The target was a bacterial transcriptional regulator of the PadR family, or possibly one domain of it: MLNKELVAASSTPLILSILAEGESYGYEIIQRISELSEEEISWSEGMLYPVLHRLEKEELVTSEWRLMDSGRKRKYYRLNKKGVSALQEEKHQWGIVNNTLNRLWKGSYA

The starting binder was a nanobody of 113 residues: EVQLVESGGGVVQPGGSLRLSCVASRIDVSSYYMAWYRQTPGNQRDWLATISSSGNLRYADSVKGRFTVSRDNAKNTVYLQMNSLRPEDTALYYCRDGPDDYWGQGTLVTVSS

The two are predicted to dock like this:
């Protein structure tokens, strides 16, 4: 389980990365993150939807209601072009942190 | 500006096959997911199939096993191979780049005996 601060920091790049693979809806996003993390990341709807709403307000994602074959409506989110740019920046920033930490963790005296 | 041009529609008998093409300009079809939709009059567009940038494929249940999406990066083109066509597959077919807000004119498929 990730601590609270790391969950908060990682939520944006994780959500944007999921949406870069295709449109999705809230429950599917939660399931996909849990699967990819081997259940180490277990988001609630109460955590997810505030982040989705913020991303939509920042114009990084857009949403639309769709009528499913079952007759039920479901709100789908998709990454827009501004969101694509934001994701590339997230990848860059996380790459810097990851590379720095890896150098230190590999930095046993040789 | 992005342009997506669908083609390959036509009139076909039930049980027949068609291959639709979606040629893109000003975007790389391999950079983001690409998807196919269809629309009948008076209804919203229905999602059919998605090919992700990594090549993962997803299909709607109504077309799984009959339709196949693929991509040719050298031609900047996405395809929809439609087999075992049925009258209910009659629709206007569209492709879409994931981040793009654009819907083109589509290509009409008519399945009738």
């Amino acid at each position: 389980m990730l601590n609270k601060e790391l969950v908060a920091a990682s939520s944006t790049p994780l959500i944007l990365s999921i949406l870069a693979e295709g449109e999705s809806y809230g429950y599917e996003i939660i399931q996909r993150i849990s699967e990819l993390s081997e259940e180490e990341i277990s988001w609630s709807e109460g955590m997810l939807y505030p982040v989705l709403h913020r991303l939509e307000k920042e114009e990084l994602v857009t949403s639309e209601w769709r009528l499913m074959d079952s007759g039920r409506k479901r709100k789908y989110y998709r990454l827009n072009k501004k969101g694509v740019s934001a994701l590339q920046e997230e990848k860059h920033q996380w790459g810097i942190v990851n590379n720095t930490l890896n150098r230190l963790w590999k930095g046993s005296y040789a | 500006e992005v342009q997506l041009v669908e083609s390959g529609g036509g009139v076909v008998q039930p049980g027949g096959s068609l291959r639709l093409s979606c040629v893109a300009s000003r975007i790389d079809v391999s950079s983001y997911y690409m998807a196919w939709y269809r629309q009948t009059p008076g209804n919203q567009r229905d999602w059919l199939a998605t090919i992700s940038s990594s090549g993962n494929l997803r299909y709607a249940d109504s077309v799984k096993g009959r339709f196949t999406v693929s991509r040719d990066n050298a031609k900047n083109t996405v395809y929809l191979q439609m087999n075992s066509l049925r009258p209910e597959d009659t629709a206007l077919y569209y492709c879409r780049d994931g981040p793009d807000d654009y819907w083109g004119q589509g290509t009409l498929v008519t399945v009738s005996s």

The site ran from a helix end and loop at target Leu19 to Glu23, across strands bearing Arg66 and Arg78, to a helix carrying Lys81 and Val84. Numbering is sequential along each chain, with no antibody scheme applied. All structures and binding outcomes here were computed, and none was measured.

The first candidate changed tyrosine 33 to histidine in the binder's CDR1, where the tyrosine lay against target Glu21, Gly22 and Glu23. The swap was predicted to be harmful, and the parent sequence was kept. No reliable binding geometry emerged, perhaps because the smaller ring covered less of the target loop.

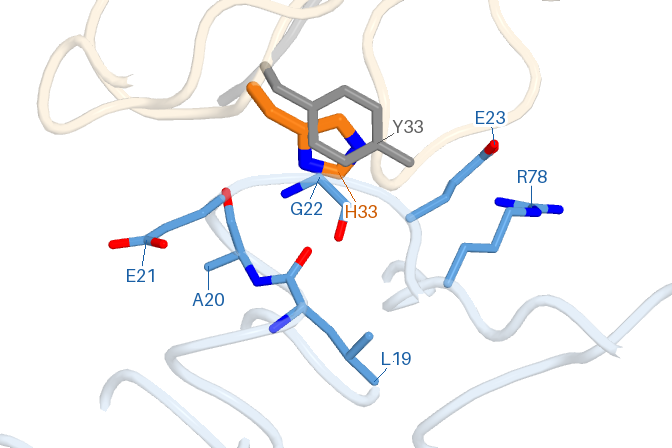
Tyrosine 33 to histidine near target Leu19 to Glu23 and Arg78, with the old side chain gray, the new one orange and target residues blue. These views use one predicted model apiece and draw its polar contacts as dashes; the text goes by what most predictions agree on, which may be fewer bonds.

In CDR3, aspartate 100 to isoleucine replaced a residue resting on target Lys81. This was predicted to be harmless but no improvement, so the parent sequence stayed. Ile100 found no consistent partner, and binder Pro99 lost its packing on Asn80 and Lys81, while binder Ser54 gained a hydrogen bond to Glu21. The acid appeared dispensable.

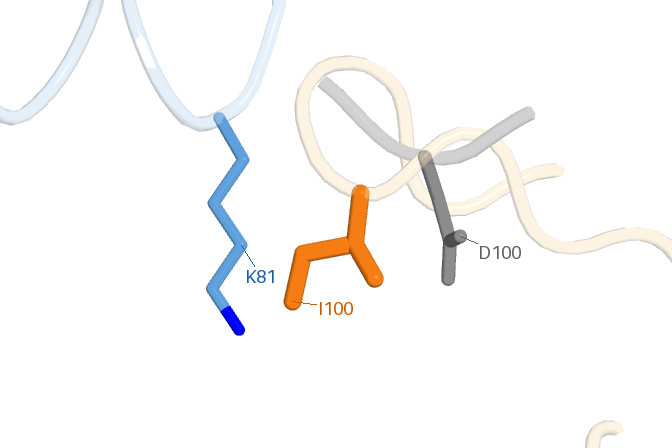
Aspartate 100 to isoleucine beside target Lys81.

Binder Arg96, also in CDR3, leaned on target Arg78 and sat near the positive charges of both Arg78 and Arg66. Changing arginine 96 to aspartate was predicted to be very harmful and was not retained. The complex could not be modelled with confidence. Relieving like charges was apparently not enough: the short acid may have lost packing and been repelled by nearby target Glu23.

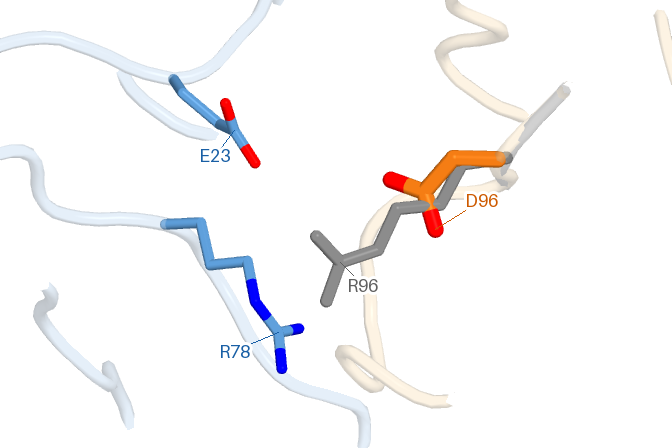
Arginine 96 to aspartate, overlaid on the parent's pose, with target Glu23 and Arg78.

The next candidate combined tyrosine 33 to tryptophan, serine 53 to methionine and aspartate 100 to isoleucine. The tyrosine had covered target Glu21 to Glu23, the CDR2 serine had no regular partner, and the aspartate had touched Lys81. Together the swaps were predicted to be helpful, and this became the parent sequence.

Trp33 spanned target Ala20, Gly22, Glu23 and Arg78. Met53 settled against Ala20 and Val84 and formed a backbone-to-backbone hydrogen bond with Ala20, while Ile100 rested on Lys81. Elsewhere, binder Ser54 bonded to Glu21, Asp101 gained packing on Arg78, and Pro99 lost its packing on Lys81. Greater nonpolar coverage plausibly explained the gain, though this candidate alone could not divide the credit.

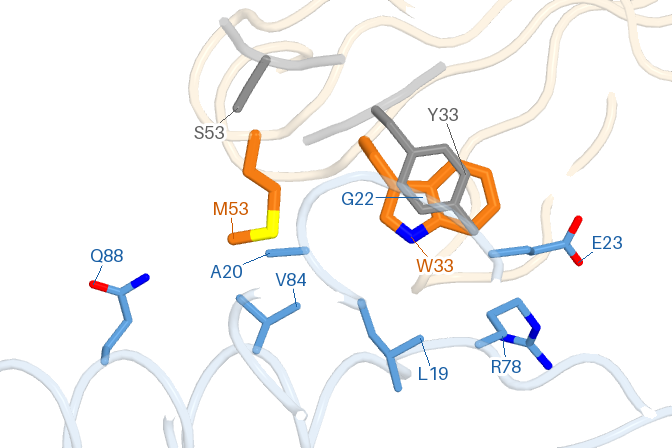
Tyrosine 33 to tryptophan and serine 53 to methionine, with target Ala20, Gly22, Glu23, Arg78 and Val84.

Tyrosine 32 to tryptophan enlarged a CDR1 ring that contacted target Lys81 and Val84. The prediction was of a very harmful swap, and it was dropped. No trustworthy arrangement was found; the space against this helix may have suited tyrosine's shape too closely to admit an indole.

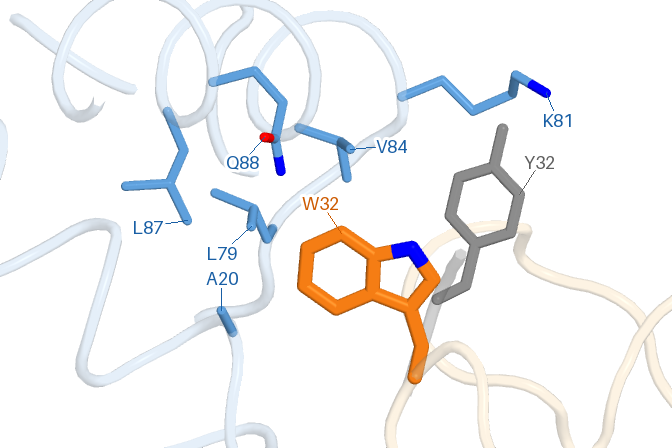
Tyrosine 32 to tryptophan near target Lys81, Val84, Leu87 and Gln88.

Tyrosine 32 to valine was then combined with isoleucine 100 to alanine and aspartate 101 to phenylalanine. In the parent sequence, Tyr32 touched target Lys81 and Val84, Ile100 touched Lys81, and Asp101 lay against Arg78 in a salt bridge. The set was predicted to be very harmful and was discarded. With the binder's placement uncertain, lost packing and the lost charge pair were both possible causes.

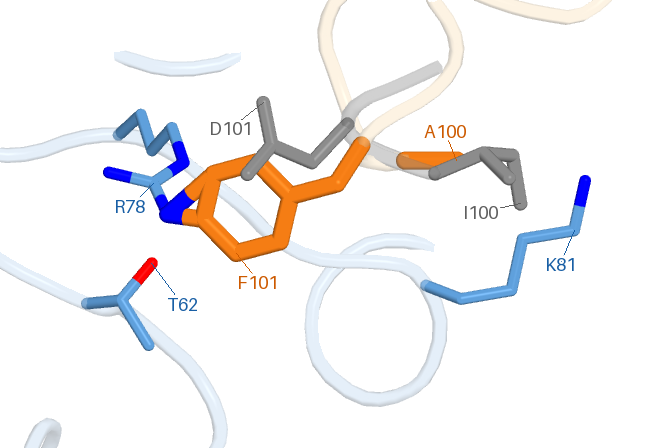
Aspartate 101 to phenylalanine and isoleucine 100 to alanine, with target Thr62, Arg78 and Lys81.

Proline 99 to isoleucine altered a CDR3 residue that fitted against target Asn80 and Val84 and hydrogen-bonded through its backbone to Arg78 and Lys81. This too was predicted to be very harmful, leaving the parent sequence in place. The model gave no dependable complex. Proline restricts backbone rotation and probably held the loop in shape for those bonds.

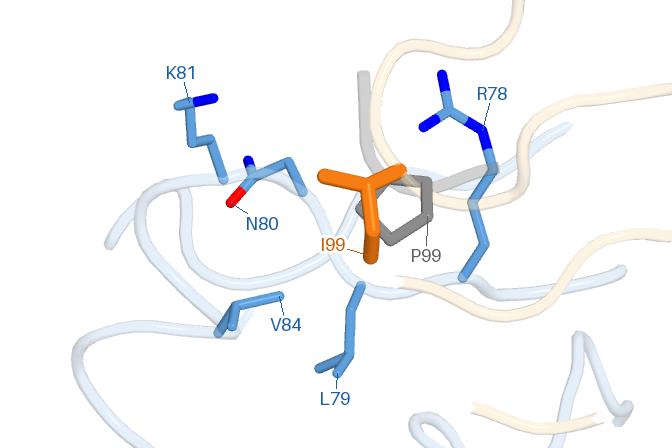
Proline 99 to isoleucine beside target Arg78 to Lys81 and Val84.

Another candidate changed only aspartate 101 to leucine, at the binder's salt bridge with target Arg78. Predicted to be very harmful, it was set aside. No clear docking remained. Leucine is close to aspartate in size and branching, which pointed to the missing charge as the cause.

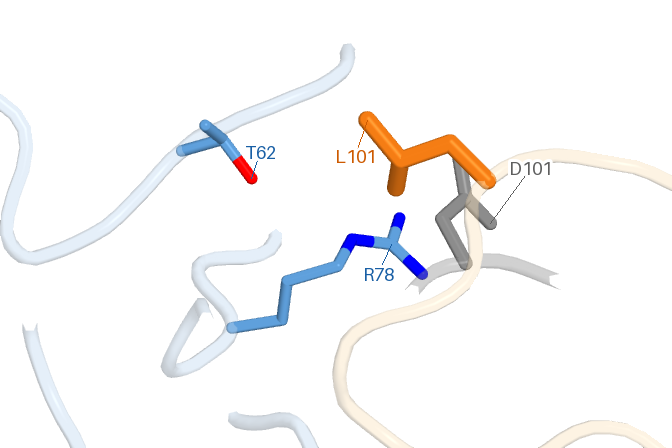
Aspartate 101 to leucine near target Thr62 and Arg78.

Proline 99 to tyrosine put an aromatic ring where the binder met target Arg78, Asn80, Lys81 and Val84. The swap was predicted to be very harmful and was not kept. As with isoleucine, the binding geometry was unresolved, suggesting that extra surface could not replace proline's compact, rigid ring.

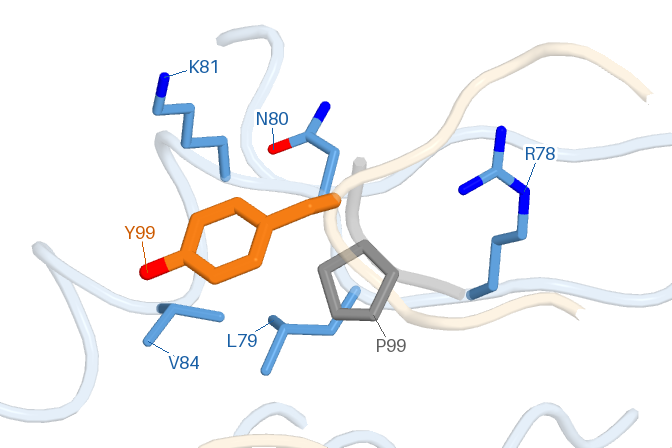
Proline 99 to tyrosine beside target Arg78 to Lys81 and Val84.

In CDR2, arginine 58 to histidine replaced a residue that by then hydrogen-bonded to the backbone of target Glu21. It was predicted to be very helpful, and the candidate became the parent sequence. His58 formed its own hydrogen bond to Glu21, and binder Asn56 gained packing on that glutamate. A shorter, less flexible donor may have let the CDR2 region sit more snugly around it.

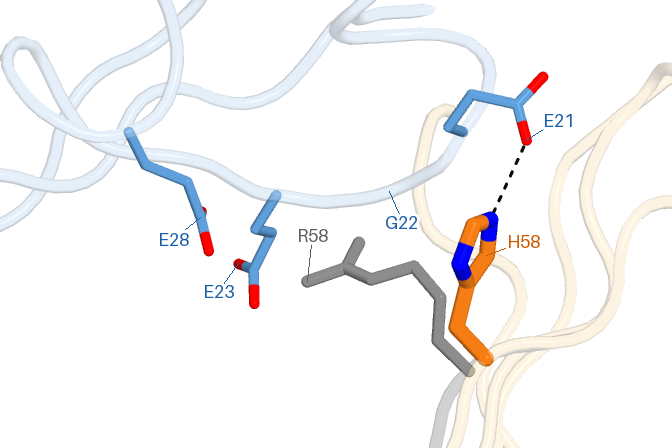
Arginine 58 to histidine near target Glu21, Gly22, Glu23 and Glu28.

Binder Asn56 now both touched and hydrogen-bonded to target Glu21. Changing asparagine 56 to aspartate was predicted to be very harmful, so the asparagine stayed. The candidate had no convincing bound structure. The swap preserved shape but put a negative charge in place of a donor, probably repelling the glutamate.

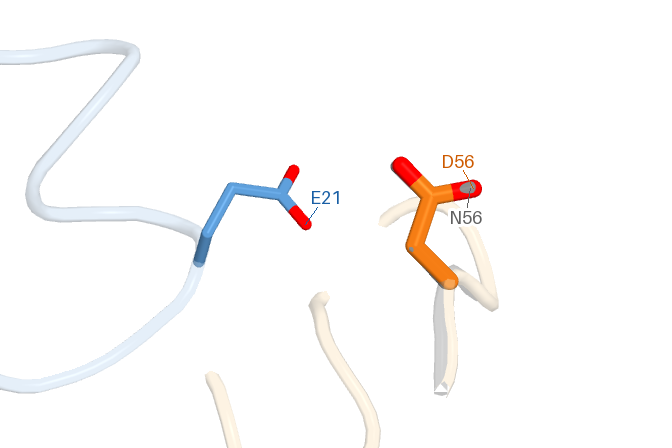
Asparagine 56 to aspartate, overlaid on the parent's pose, with target Glu21.

Methionine 53 to serine restored the starting residue where the binder covered target Ala20 and Val84 and bonded to the Ala20 backbone. The reversal was predicted to be very harmful, and methionine remained. No secure placement was obtained. This isolated Met53 as important in this parent sequence, most likely because serine could not reach across the nonpolar patch.

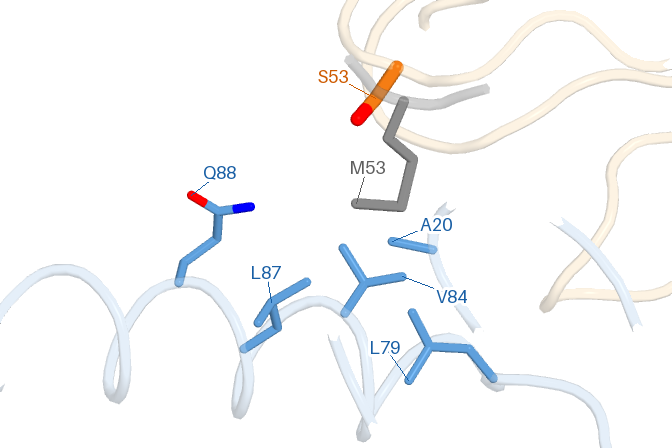
Methionine 53 to serine, overlaid on the parent's pose, with target Ala20, Leu79, Val84, Leu87 and Gln88.

One candidate joined tyrosine 32 to phenylalanine, histidine 58 to phenylalanine and arginine 96 to lysine. Tyr32 had rested on target Val84, His58 had bonded to Glu21, and Arg96 had by now formed a salt bridge with Glu23 while still near Arg66 and Arg78. The combination was predicted to be very harmful and went no further. Its interface could not be assigned reliably. Each swap removed or reshaped a polar group, but none could be singled out.

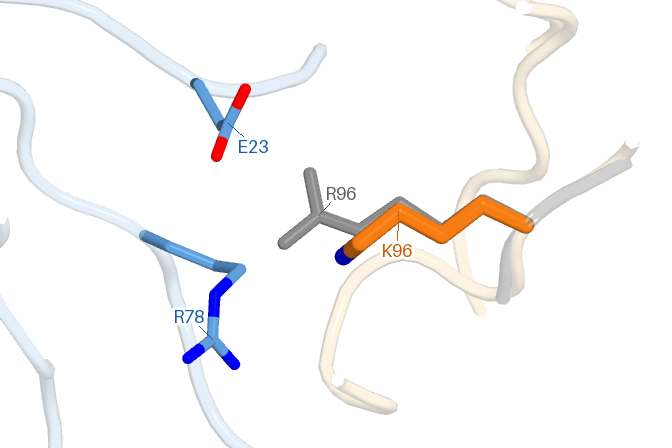
Arginine 96 to lysine, overlaid on the parent's pose, with target Glu23 and Arg78.

Serine 52 to aspartate came with arginine 96 to histidine and glycine 98 to aspartate. The serine had touched and hydrogen-bonded to target Glu21, the arginine had paired with Glu23, and the glycine's backbone had bonded to Arg78. These swaps were predicted to be very harmful as a group and were abandoned. The model settled on no credible complex. An acid beside Glu21, a weakened link to Glu23 or crowding at position 98 could each have contributed.

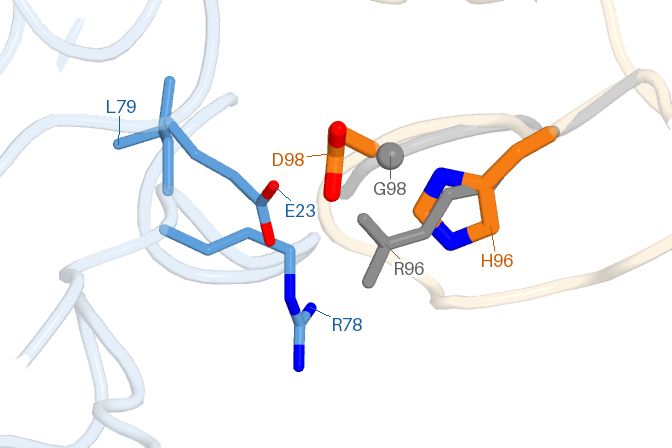
Glycine 98 to aspartate and arginine 96 to histidine, overlaid on the parent's pose, with target Glu23, Arg78 and Leu79.

Aspartate 101 to proline again altered the binder's partner for target Arg78. Here the prediction was very harmful, and the parent sequence stood. The bound arrangement was uncertain. Proline may have distorted the loop, but like leucine and phenylalanine it also lacked the charge for the salt bridge.

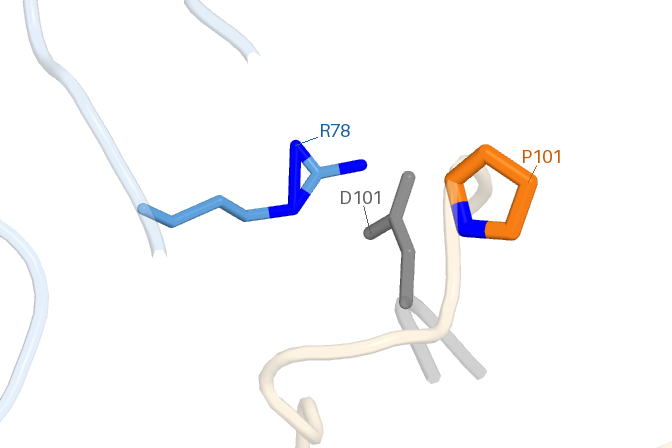
Aspartate 101 to proline beside target Arg78.

Serine 52 to glycine removed a CDR2 side chain that touched and hydrogen-bonded to target Glu21. The swap was predicted to be helpful and was carried forward. Gly52 only grazed Ala20 and Glu21, and binder Asn56 lost its contacts with Glu21, but Ser54 added a backbone hydrogen bond to that residue. Extra room or flexibility may have let the loop settle better, although the contacts alone did not explain the gain.

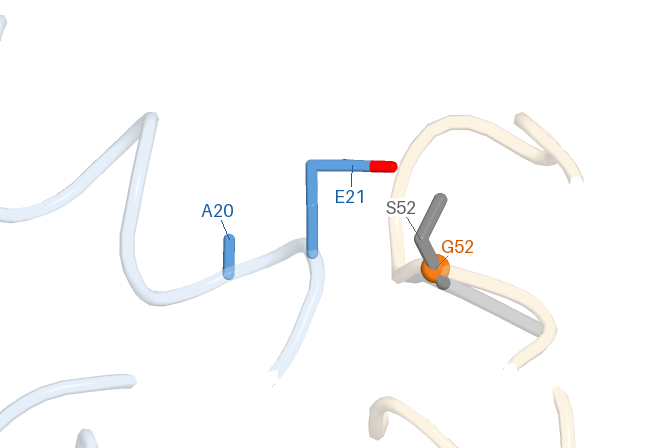
Serine 52 to glycine beside target Ala20 and Glu21.

That candidate was the best overall. It differed from the start by Trp33, Gly52, Met53, His58 and Ile100, and was predicted to bind far better, with a confidently modelled interface. In that model Trp33 also hydrogen-bonded to the backbone of target Leu19.

The final sequence was: EVQLVESGGGVVQPGGSLRLSCVASRIDVSSYWMAWYRQTPGNQRDWLATIGMSGNLHYADSVKGRFTVSRDNAKNTVYLQMNSLRPEDTALYYCRDGPIDYWGQGTLVTVSS

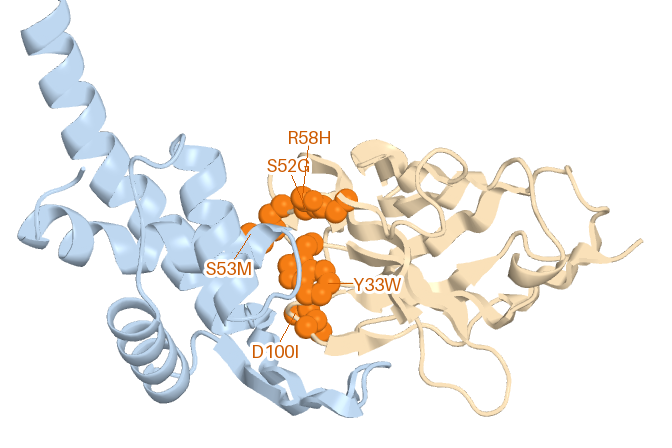
The whole final complex, with the target pale blue, the binder pale orange and side chains that differ from the start as orange spheres.

The predictions favored a binder that covered target Ala20 and Val84 with a long nonpolar side chain, Met53, and kept Tyr32 against Val84. A broad ring at binder position 33 suited the target's Leu19 to Glu23 stretch, though tryptophan was never tested alone. Target Glu21 was best served by neutral hydrogen-bonding groups, Ser54 and His58, with glycine at position 52. In CDR3, the models favored Arg96 paired with target Glu23, Asp101 paired with Arg78, and Gly98 and Pro99 presenting their backbones to Arg78 and Lys81. Position 100 accepted either aspartate or isoleucine.

The changes to avoid, by these predictions, were acids near target Glu21 or Glu23, loss of the charge at binder position 101, replacement of Pro99, a larger ring at 32, and smaller side chains at 33 or 53.